The target is a bacterial SCP domain-containing protein: MGVSLKAIDYGMVAAMALALIAGPGNALADSEATVLLEAHNRYREDVGVPPLAWSPPLAESAQAWAEHLAATNSFAHSAAGGYGENIWKGTAGAYELSDMVDSWGAEKQYFVSDGVFPAVATTGNWRDVGHYTQIIWRQTTEVGCGLASGQGWDVLVCQYTPPGNYIGQPPL

The starting design is a 67-residue minibinder: QKPESESRPSFQKGPGADANSEIYQKMVALVEILEDLDEDDPEYEKLEKEFQKLAHKAGNEYKKKHQ

Predicted structure:
Amino acid sequence: MGVSLKAIDYGMVAAMALALIAGPGNALADSEATVLLEAHNRYREDVGVPPLAWSPPLAESAQAWAEHLAATNSFAHSAAGGYGENIWKGTAGAYELSDMVDSWGAEKQYFVSDGVFPAVATTGNWRDVGHYTQIIWRQTTEVGCGLASGQGWDVLVCQYTPPGNYIGQPPL
Amino acid sequence: QKPESESRPSFQKGPGADANSEIYQKMVALVEILEDLDEDDPEYEKLEKEFQKLAHKAGNEYKKKHQ
């Protein structure tokens, strides 16, 4: 005898929190992943591109890199290719997750919407918009992030596939 | 004491729409150098200005091709 019970609420889906166990690598809780994903997708909705989906494999990879950066007090992109990457660090405990993504999203103020990467910043420096252009990159479909703390810093790493910020291609 | 923060974005070299273009190849080479330089390196400002000129030229060429 199987138990067949479904409780479906399509009108209002309260967060049915699945408790995530912090294992080796300290993966983000579901609620934290949701904050990061929704923050990305607000910027994507604003420019009319499809939302990203969360990628557990990218999140696992991003978490490992965030832990490495935090442990070694270093700040560099991962060597593994095949994905885009945004990295952030700041004073431990001083920033919320949405603050971190919004620091990247605020780059929109310098964005040239009909440009071709890297000619996408009013300032003439693609680094002034390069986090934002990755967030809104039309062809990117997935994101995964990790967060680690060490040596007085919080470190956020987000990884994207397919990667954005291709020299010679428009973001939108 | 103000909280500190900093960020770095990544980029991809190819396949670009004009991967054979001399201007795009020069931009790729400059970005690789600039990513490895500290912003206080004496060469940083010079190379960054050169990159900005190439990027504006590339953007103008792209817009002409897609008119």

The site has two adjoining parts. Binder residues 4 to 10 form a strand that pairs with a target strand through backbone hydrogen bonds to Thr91, Lys89, Ile87 and Glu85, passing target Phe75, His77 and His131. The binder's following loop and two helices cover a largely nonpolar target patch around Phe117, Pro118, Trp126 and Ile167. Every mutation is in the binder, and all residues numbered 75 or above are the target's.

All structures and binding outcomes here are computational predictions, and none has been measured.

## Mutant 1: position 9

Pro9Phe is predicted to strengthen binding. Proline already touches target Trp126, Gly130 and His131; phenylalanine keeps these, reaches Arg127 and adds a backbone hydrogen bond to His131. The larger ring probably fills this recess better, and removing proline frees a backbone NH. The mutant becomes the parent sequence, on which further mutations are made.

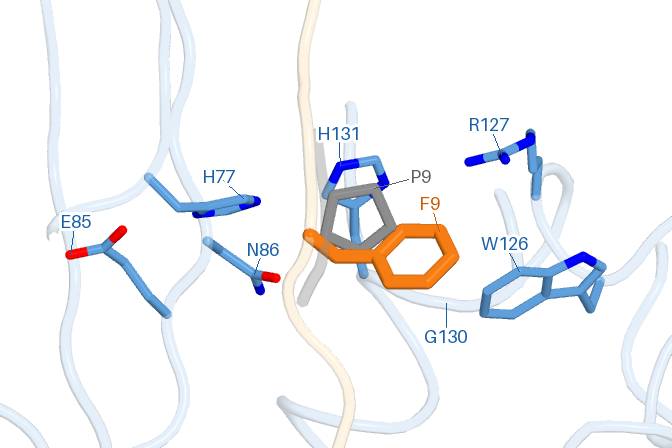
Pro9Phe, with the old side chain in gray, the new one in orange and target residues, including Trp126, Arg127 and His131, in blue. The close-ups each come from a single predicted structure, whose polar contacts are dashed; the text follows the consensus of the predictions, so the two can differ.

## Mutant 2: positions 8 and 9

Arg8His with Phe9Leu ranks lower than the parent sequence and is dropped. The binder shifts: His8 pairs with target Glu85 instead of Ile87, and Leu9 lies against Phe117, Trp126 and Ile167, where binder Phe11 sat. Binder Glu4 likewise moves from target Thr91 to Lys89. The strand appears to slip by two residues, though neither mutation can be blamed alone.

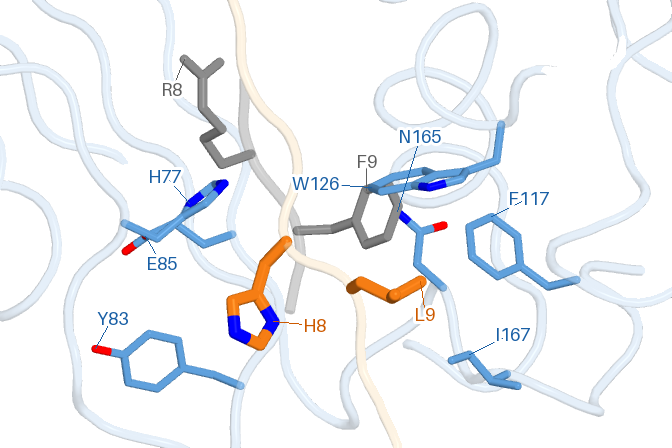
Phe9Leu and Arg8His near target His77, Glu85, Phe117 and Trp126, with the old binder laid onto the new pose.

## Mutant 3: positions 8 and 11

Arg8Met with Phe11Trp is disfavored by the calculation. In the parent sequence, which stays, Arg8 rests on target Phe75, His77 and Ile87, and Phe11 on Phe117, Trp126, Asn165 and Ile167. The mutant cannot be placed reliably on the target, so there are no new contacts to explain the loss.

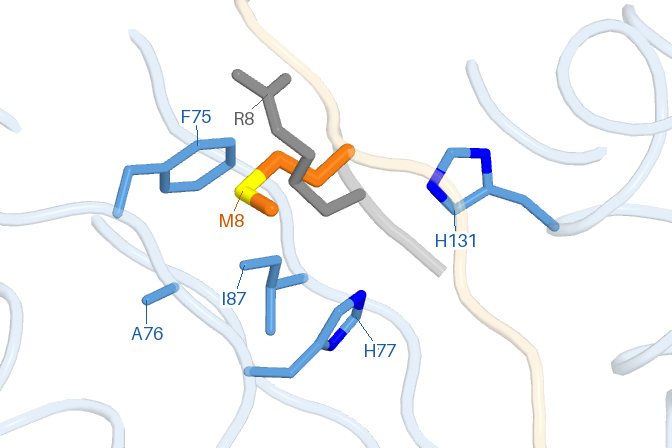
Arg8Met with target Phe75, His77, Ile87 and His131.

## Mutant 4: positions 11, 12, 14 and 51

With Phe11Tyr, Gln12Arg, Gly14Pro and Phe51Leu, the modelled interface improves, and all four are carried forward. Arg12 keeps the backbone pairing with target Asn165 and Ile167, while its long side chain hydrogen-bonds to the backbone of Gly81 and Tyr83. Tyr11 stays on target Phe117 and Ile167, and Leu51 on Pro118, but both lose Trp126. Pro14 only grazes the target and may stiffen the binder loop. The gain belongs to the set as a whole.

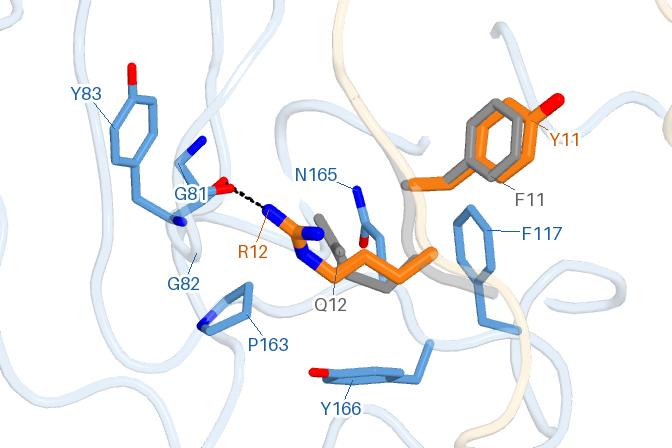
Gln12Arg and Phe11Tyr with target Gly81, Tyr83, Phe117 and Tyr166.

## Mutant 5: positions 8 and 10

Arg8Ser with Ser10Thr is predicted to improve binding and gives the new parent sequence. Ser8 trades arginine's hydrogen bond to the backbone of target Phe75 for one to His77, and remains paired with Ile87. Thr10 keeps serine's hydrogen bonds to target Glu85 and adds packing against it. A short hydroxyl side chain may suit the space beside His77, and threonine generally favors strands, but the two effects are not separated.

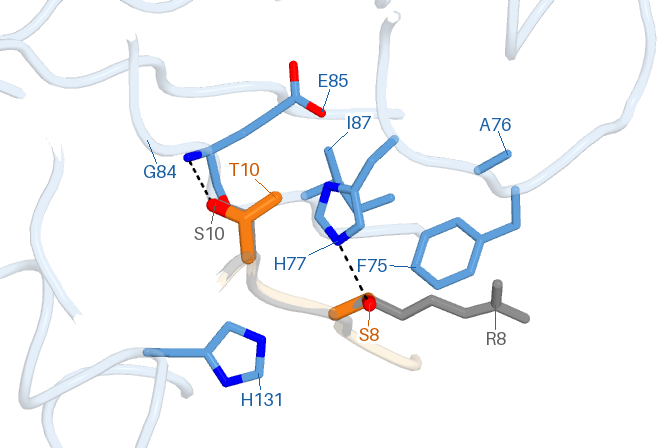
Arg8Ser and Ser10Thr beside target Phe75, His77, Glu85 and Ile87.

## Mutant 6: positions 2 and 4

Lys2Met with Glu4Lys leaves predicted binding about the same and is not kept. Residue 2 hardly reaches target Thr91 in either form. Lys4 loses contact with target Trp153 but retains the backbone hydrogen bonds to Thr91, which may be why the charge reversal is tolerated.

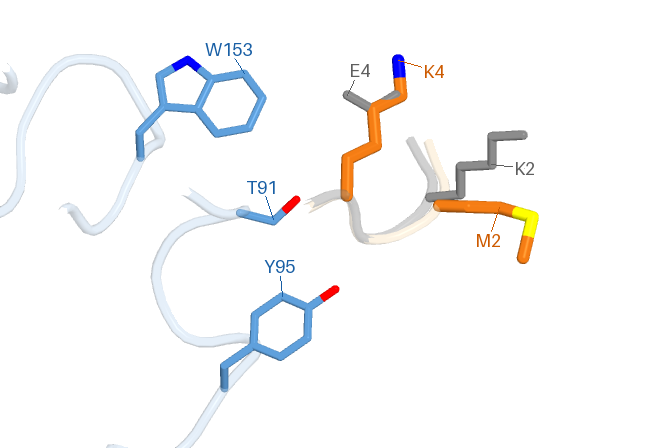
Glu4Lys and Lys2Met near target Thr91, Tyr95 and Trp153.

## Mutant 7: positions 12 and 62

The calculation favors Arg12Gln with Tyr62Trp, and both enter the parent sequence. The restored Gln12 gives up the hydrogen bond to target Tyr83 but keeps its backbone pairing and its packing against Pro163 and Tyr166. On the binder's second helix, Trp62 covers target Gln169 as well as Pro170. The broader ring is a plausible source of the gain, though untested alone, and arginine's extra reach appears dispensable.

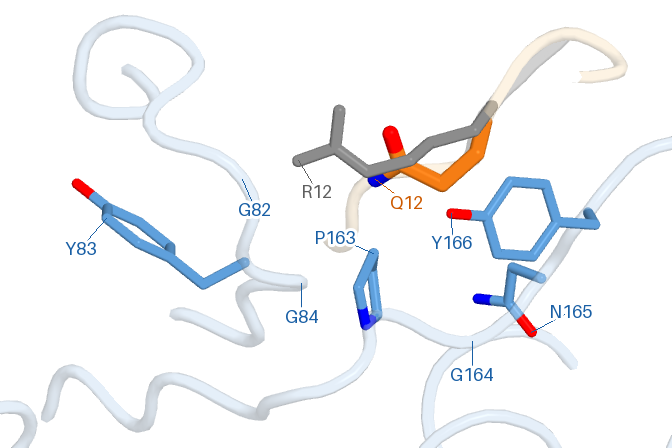
Arg12Gln with target Tyr83, Pro163, Asn165 and Tyr166.

## Mutant 8: positions 6, 9, 44 and 48

Together, Glu6Pro, Phe9Arg, Tyr44Phe and Glu48Arg are predicted to weaken binding greatly, and none is kept. Pro6 has no backbone NH and loses both the pairing and the salt bridge with target Lys89; binder Glu4 also lets go of target Thr91. Arg9 loses phenylalanine's packing and brings a positive charge close to target Arg127. Contacts at binder positions 44 and 48 change little, so the strand mutations are the likelier causes.

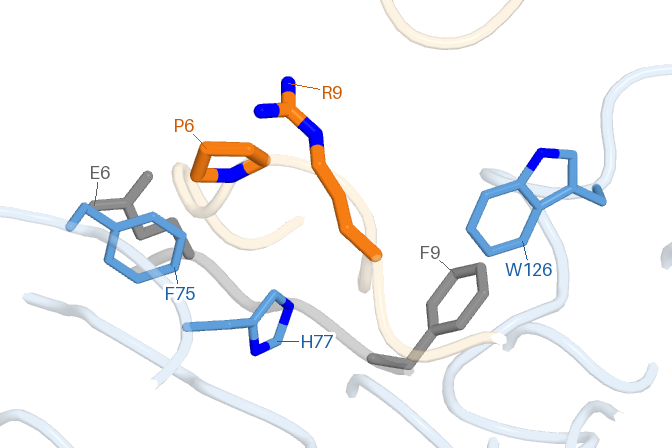
Phe9Arg and Glu6Pro with target Phe75, His77 and Trp126, the old binder being laid onto the new pose.

## Mutant 9: position 4

Glu4Thr ranks about level with the parent sequence, which is retained. As with lysine, contact with target Trp153 goes while the backbone hydrogen bonds to Thr91 stay. This position seems to contribute mainly through its backbone.

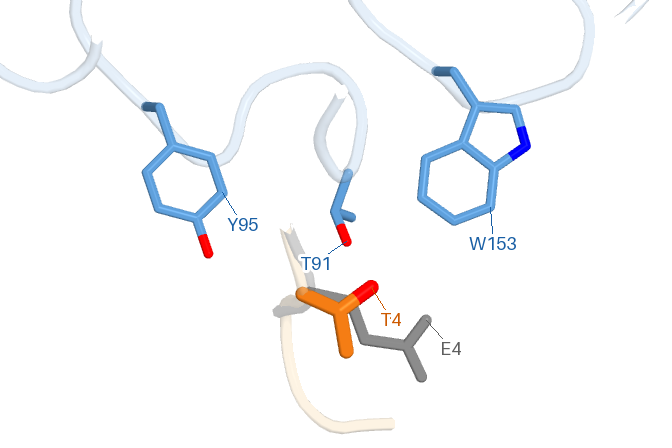
Glu4Thr beside target Thr91, Tyr95 and Trp153.

## Mutant 10: position 9

With Phe9His, the modelled interface deteriorates sharply, so Phe9 stays. The binder shifts, and His9 leaves target Arg127, Gly130 and His131 to lie against Phe117, Trp126 and Asn165. Binder Glu4 loses its hydrogen bonds to target Thr91. Histidine is aromatic but smaller and more polar, which suggests that phenylalanine's nonpolar bulk helps hold the strand in place.

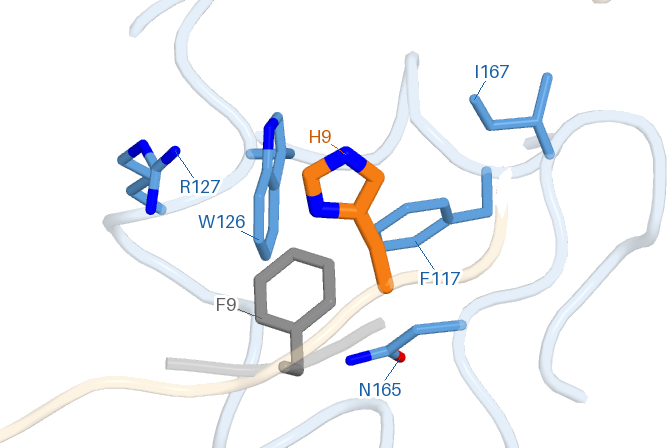
Phe9His near target Phe117, Trp126 and Asn165, with the old binder overlaid on the new pose.

## Mutant 11: positions 12 and 48

Gln12Val with Glu48Ser is predicted to impair binding and is set aside. Val12 makes the same contacts as glutamine. Ser48 replaces packing against target Gly124 with a hydrogen bond to its backbone, and binder Tyr44 gains one to target Asn125. These contacts do not account for the decline.

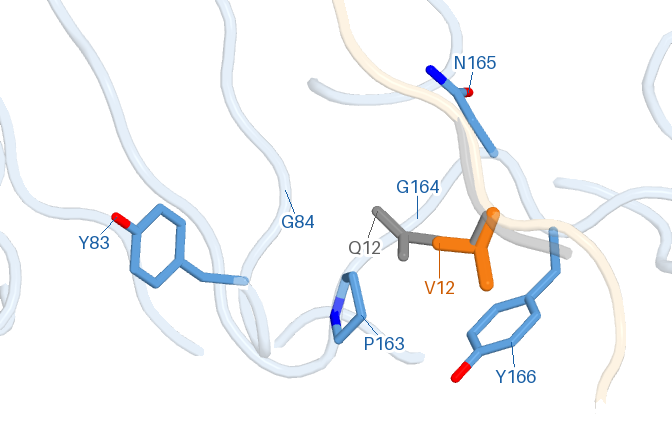
Gln12Val with target Pro163, Asn165 and Tyr166.

## Mutant 12: positions 28 and 51

Val28Ala with Leu51Ala ranks far lower and is discarded. Ala51 no longer reaches target Pro118, and binder Leu34 loses target Trp126, although binder Tyr11 gains it. Residue 28 only brushes target Ile167 either way. Trimming a nonpolar side chain from each helix may loosen the binder's own core as well as its cover of this patch.

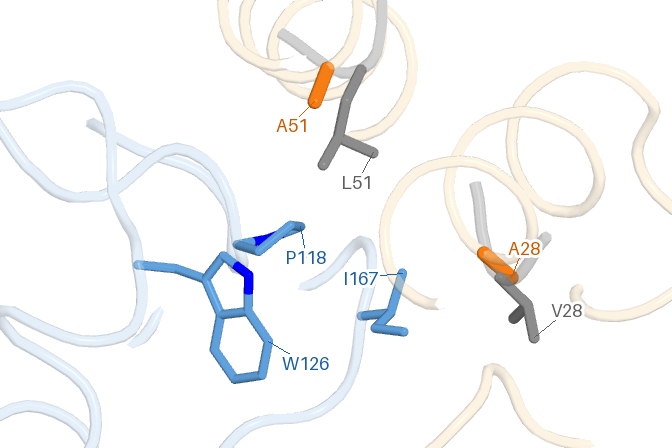
Leu51Ala and Val28Ala with target Pro118, Trp126 and Ile167.

## Mutant 13: positions 11 and 31

Tyr11Ile with Val31Met is favored by the calculation and becomes the parent sequence. Ile11 keeps target Phe117 and Ile167 while losing Asn165, so a ring appears unnecessary here. The longer Met31 adds target Pro118 to valine's contacts with Trp126 and Ile167, and binder Tyr24 also settles against Ile167. The smaller loop residue and longer helix residue may complement each other on the same patch.

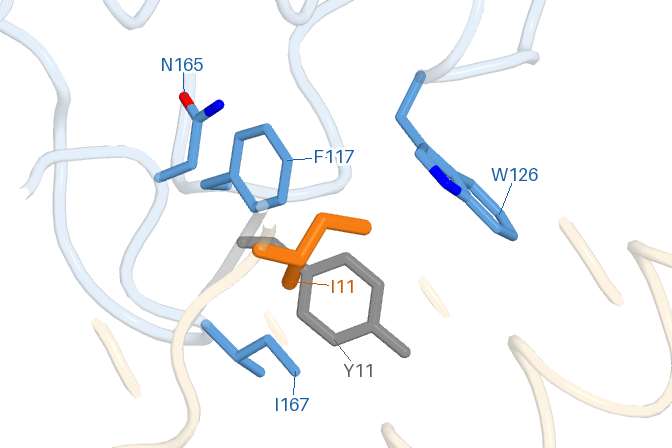
Tyr11Ile among target Phe117, Trp126, Asn165 and Ile167.

## Mutant 14: positions 2 and 6

Lys2Ser with Glu6Leu makes no clear difference to predicted binding, and the parent sequence stands. Residue 2 has no stable contact before or after. Leu6, like glutamate, lies on target Phe75 and pairs with the Lys89 backbone, suggesting that a negative charge is not needed here.

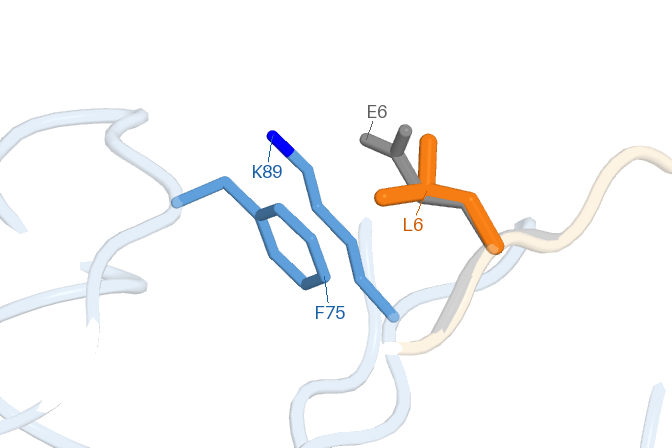
Glu6Leu beside target Phe75 and Lys89.

## Mutant 15: positions 24 and 27

Tyr24Leu with Met27Lys is strongly disfavored by the calculation and is not adopted. In the parent sequence, both first-helix residues touch target Ile167, and Tyr24 also meets Gly168. Losing the ring and placing a charge by a nonpolar surface could each be costly, but this is conjecture because the mutant's placement is uncertain.

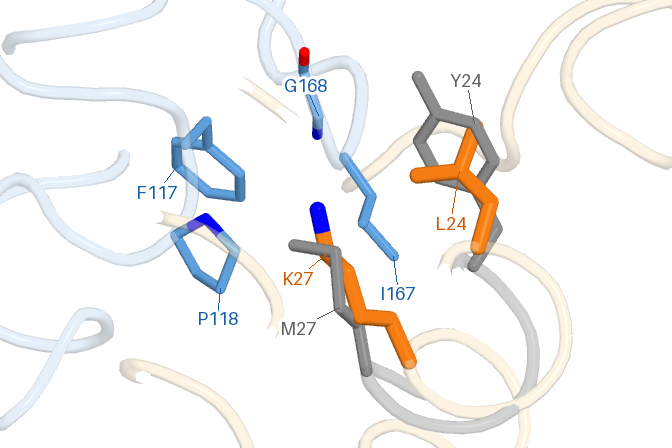
Met27Lys and Tyr24Leu with target Phe117, Pro118, Ile167 and Gly168.

## Mutant 16: positions 8 and 9

Ser8Ala with Phe9Met is predicted to weaken binding, so neither is kept. Ala8 lacks the hydroxyl that bonds to target His77. Met9 touches the same residues as phenylalanine, though a flexible chain may fit less snugly than a flat ring. Binder Ile11 also loses target Ile167, and binder Leu34 and Glu35 lose target Trp126. Either mutation could be responsible.

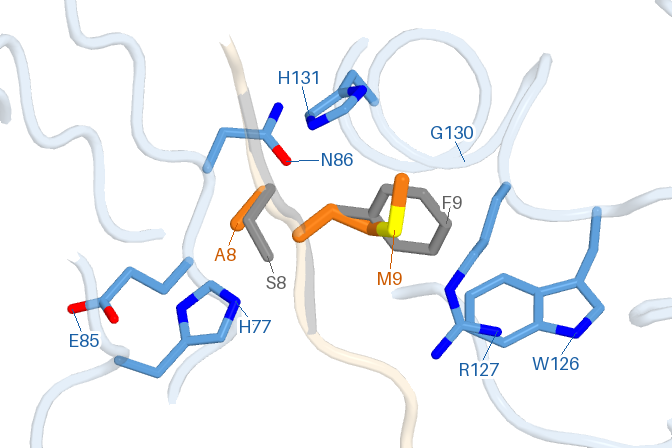
Phe9Met and Ser8Ala with target His77, Trp126, Arg127 and His131.

## The resulting design

The best design overall is mutant 13: QKPESESSFTIQKPPGADANSEIYQKMVALMEILEDLDEDDPEYEKLEKELQKLAHKAGNEWKKKHQ

It ranks far above the start, with a confidently predicted interface. Its net mutations are Arg8Ser, Pro9Phe, Ser10Thr, Phe11Ile, Gly14Pro, Val31Met, Phe51Leu and Tyr62Trp.

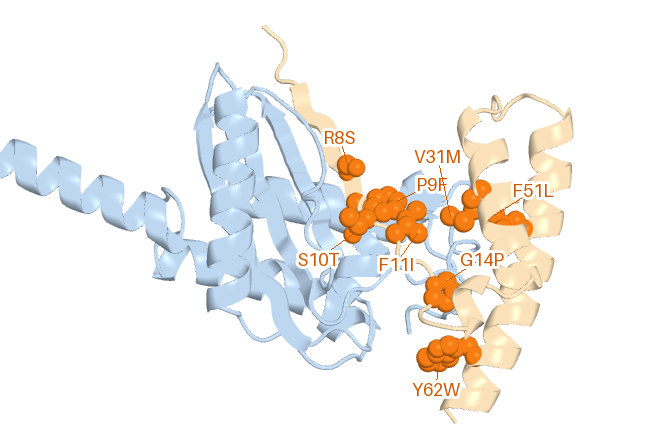
The whole final complex, with the target in pale blue, the binder in pale orange and side chains that differ from the start as orange spheres.

## What the predictions favor

The predictions favor a binder strand paired through positions 4, 6, 8 and 10, with phenylalanine at 9 against target Trp126, Arg127, Gly130 and His131. That phenylalanine is the best-supported choice, since single mutations isolate it. Serine at 8 and threonine at 10 are favored as a pair, and glutamine at 12 continues the backbone pairing. Positions 2, 4 and 6 tolerate changes of charge.

Over target Phe117, Pro118, Trp126 and Ile167, the calculations favor substantial, largely nonpolar binder side chains: Ile11, Tyr24, Met27, Met31 and Leu51, with Trp62 nearby on target Pro170. These preferences rest on combined mutations, so each is less certain.

The predictions argue against histidine at 9 and, from combined mutations, against arginine there, proline at 6, alanine at 28 and 51, and leucine at 24 with lysine at 27.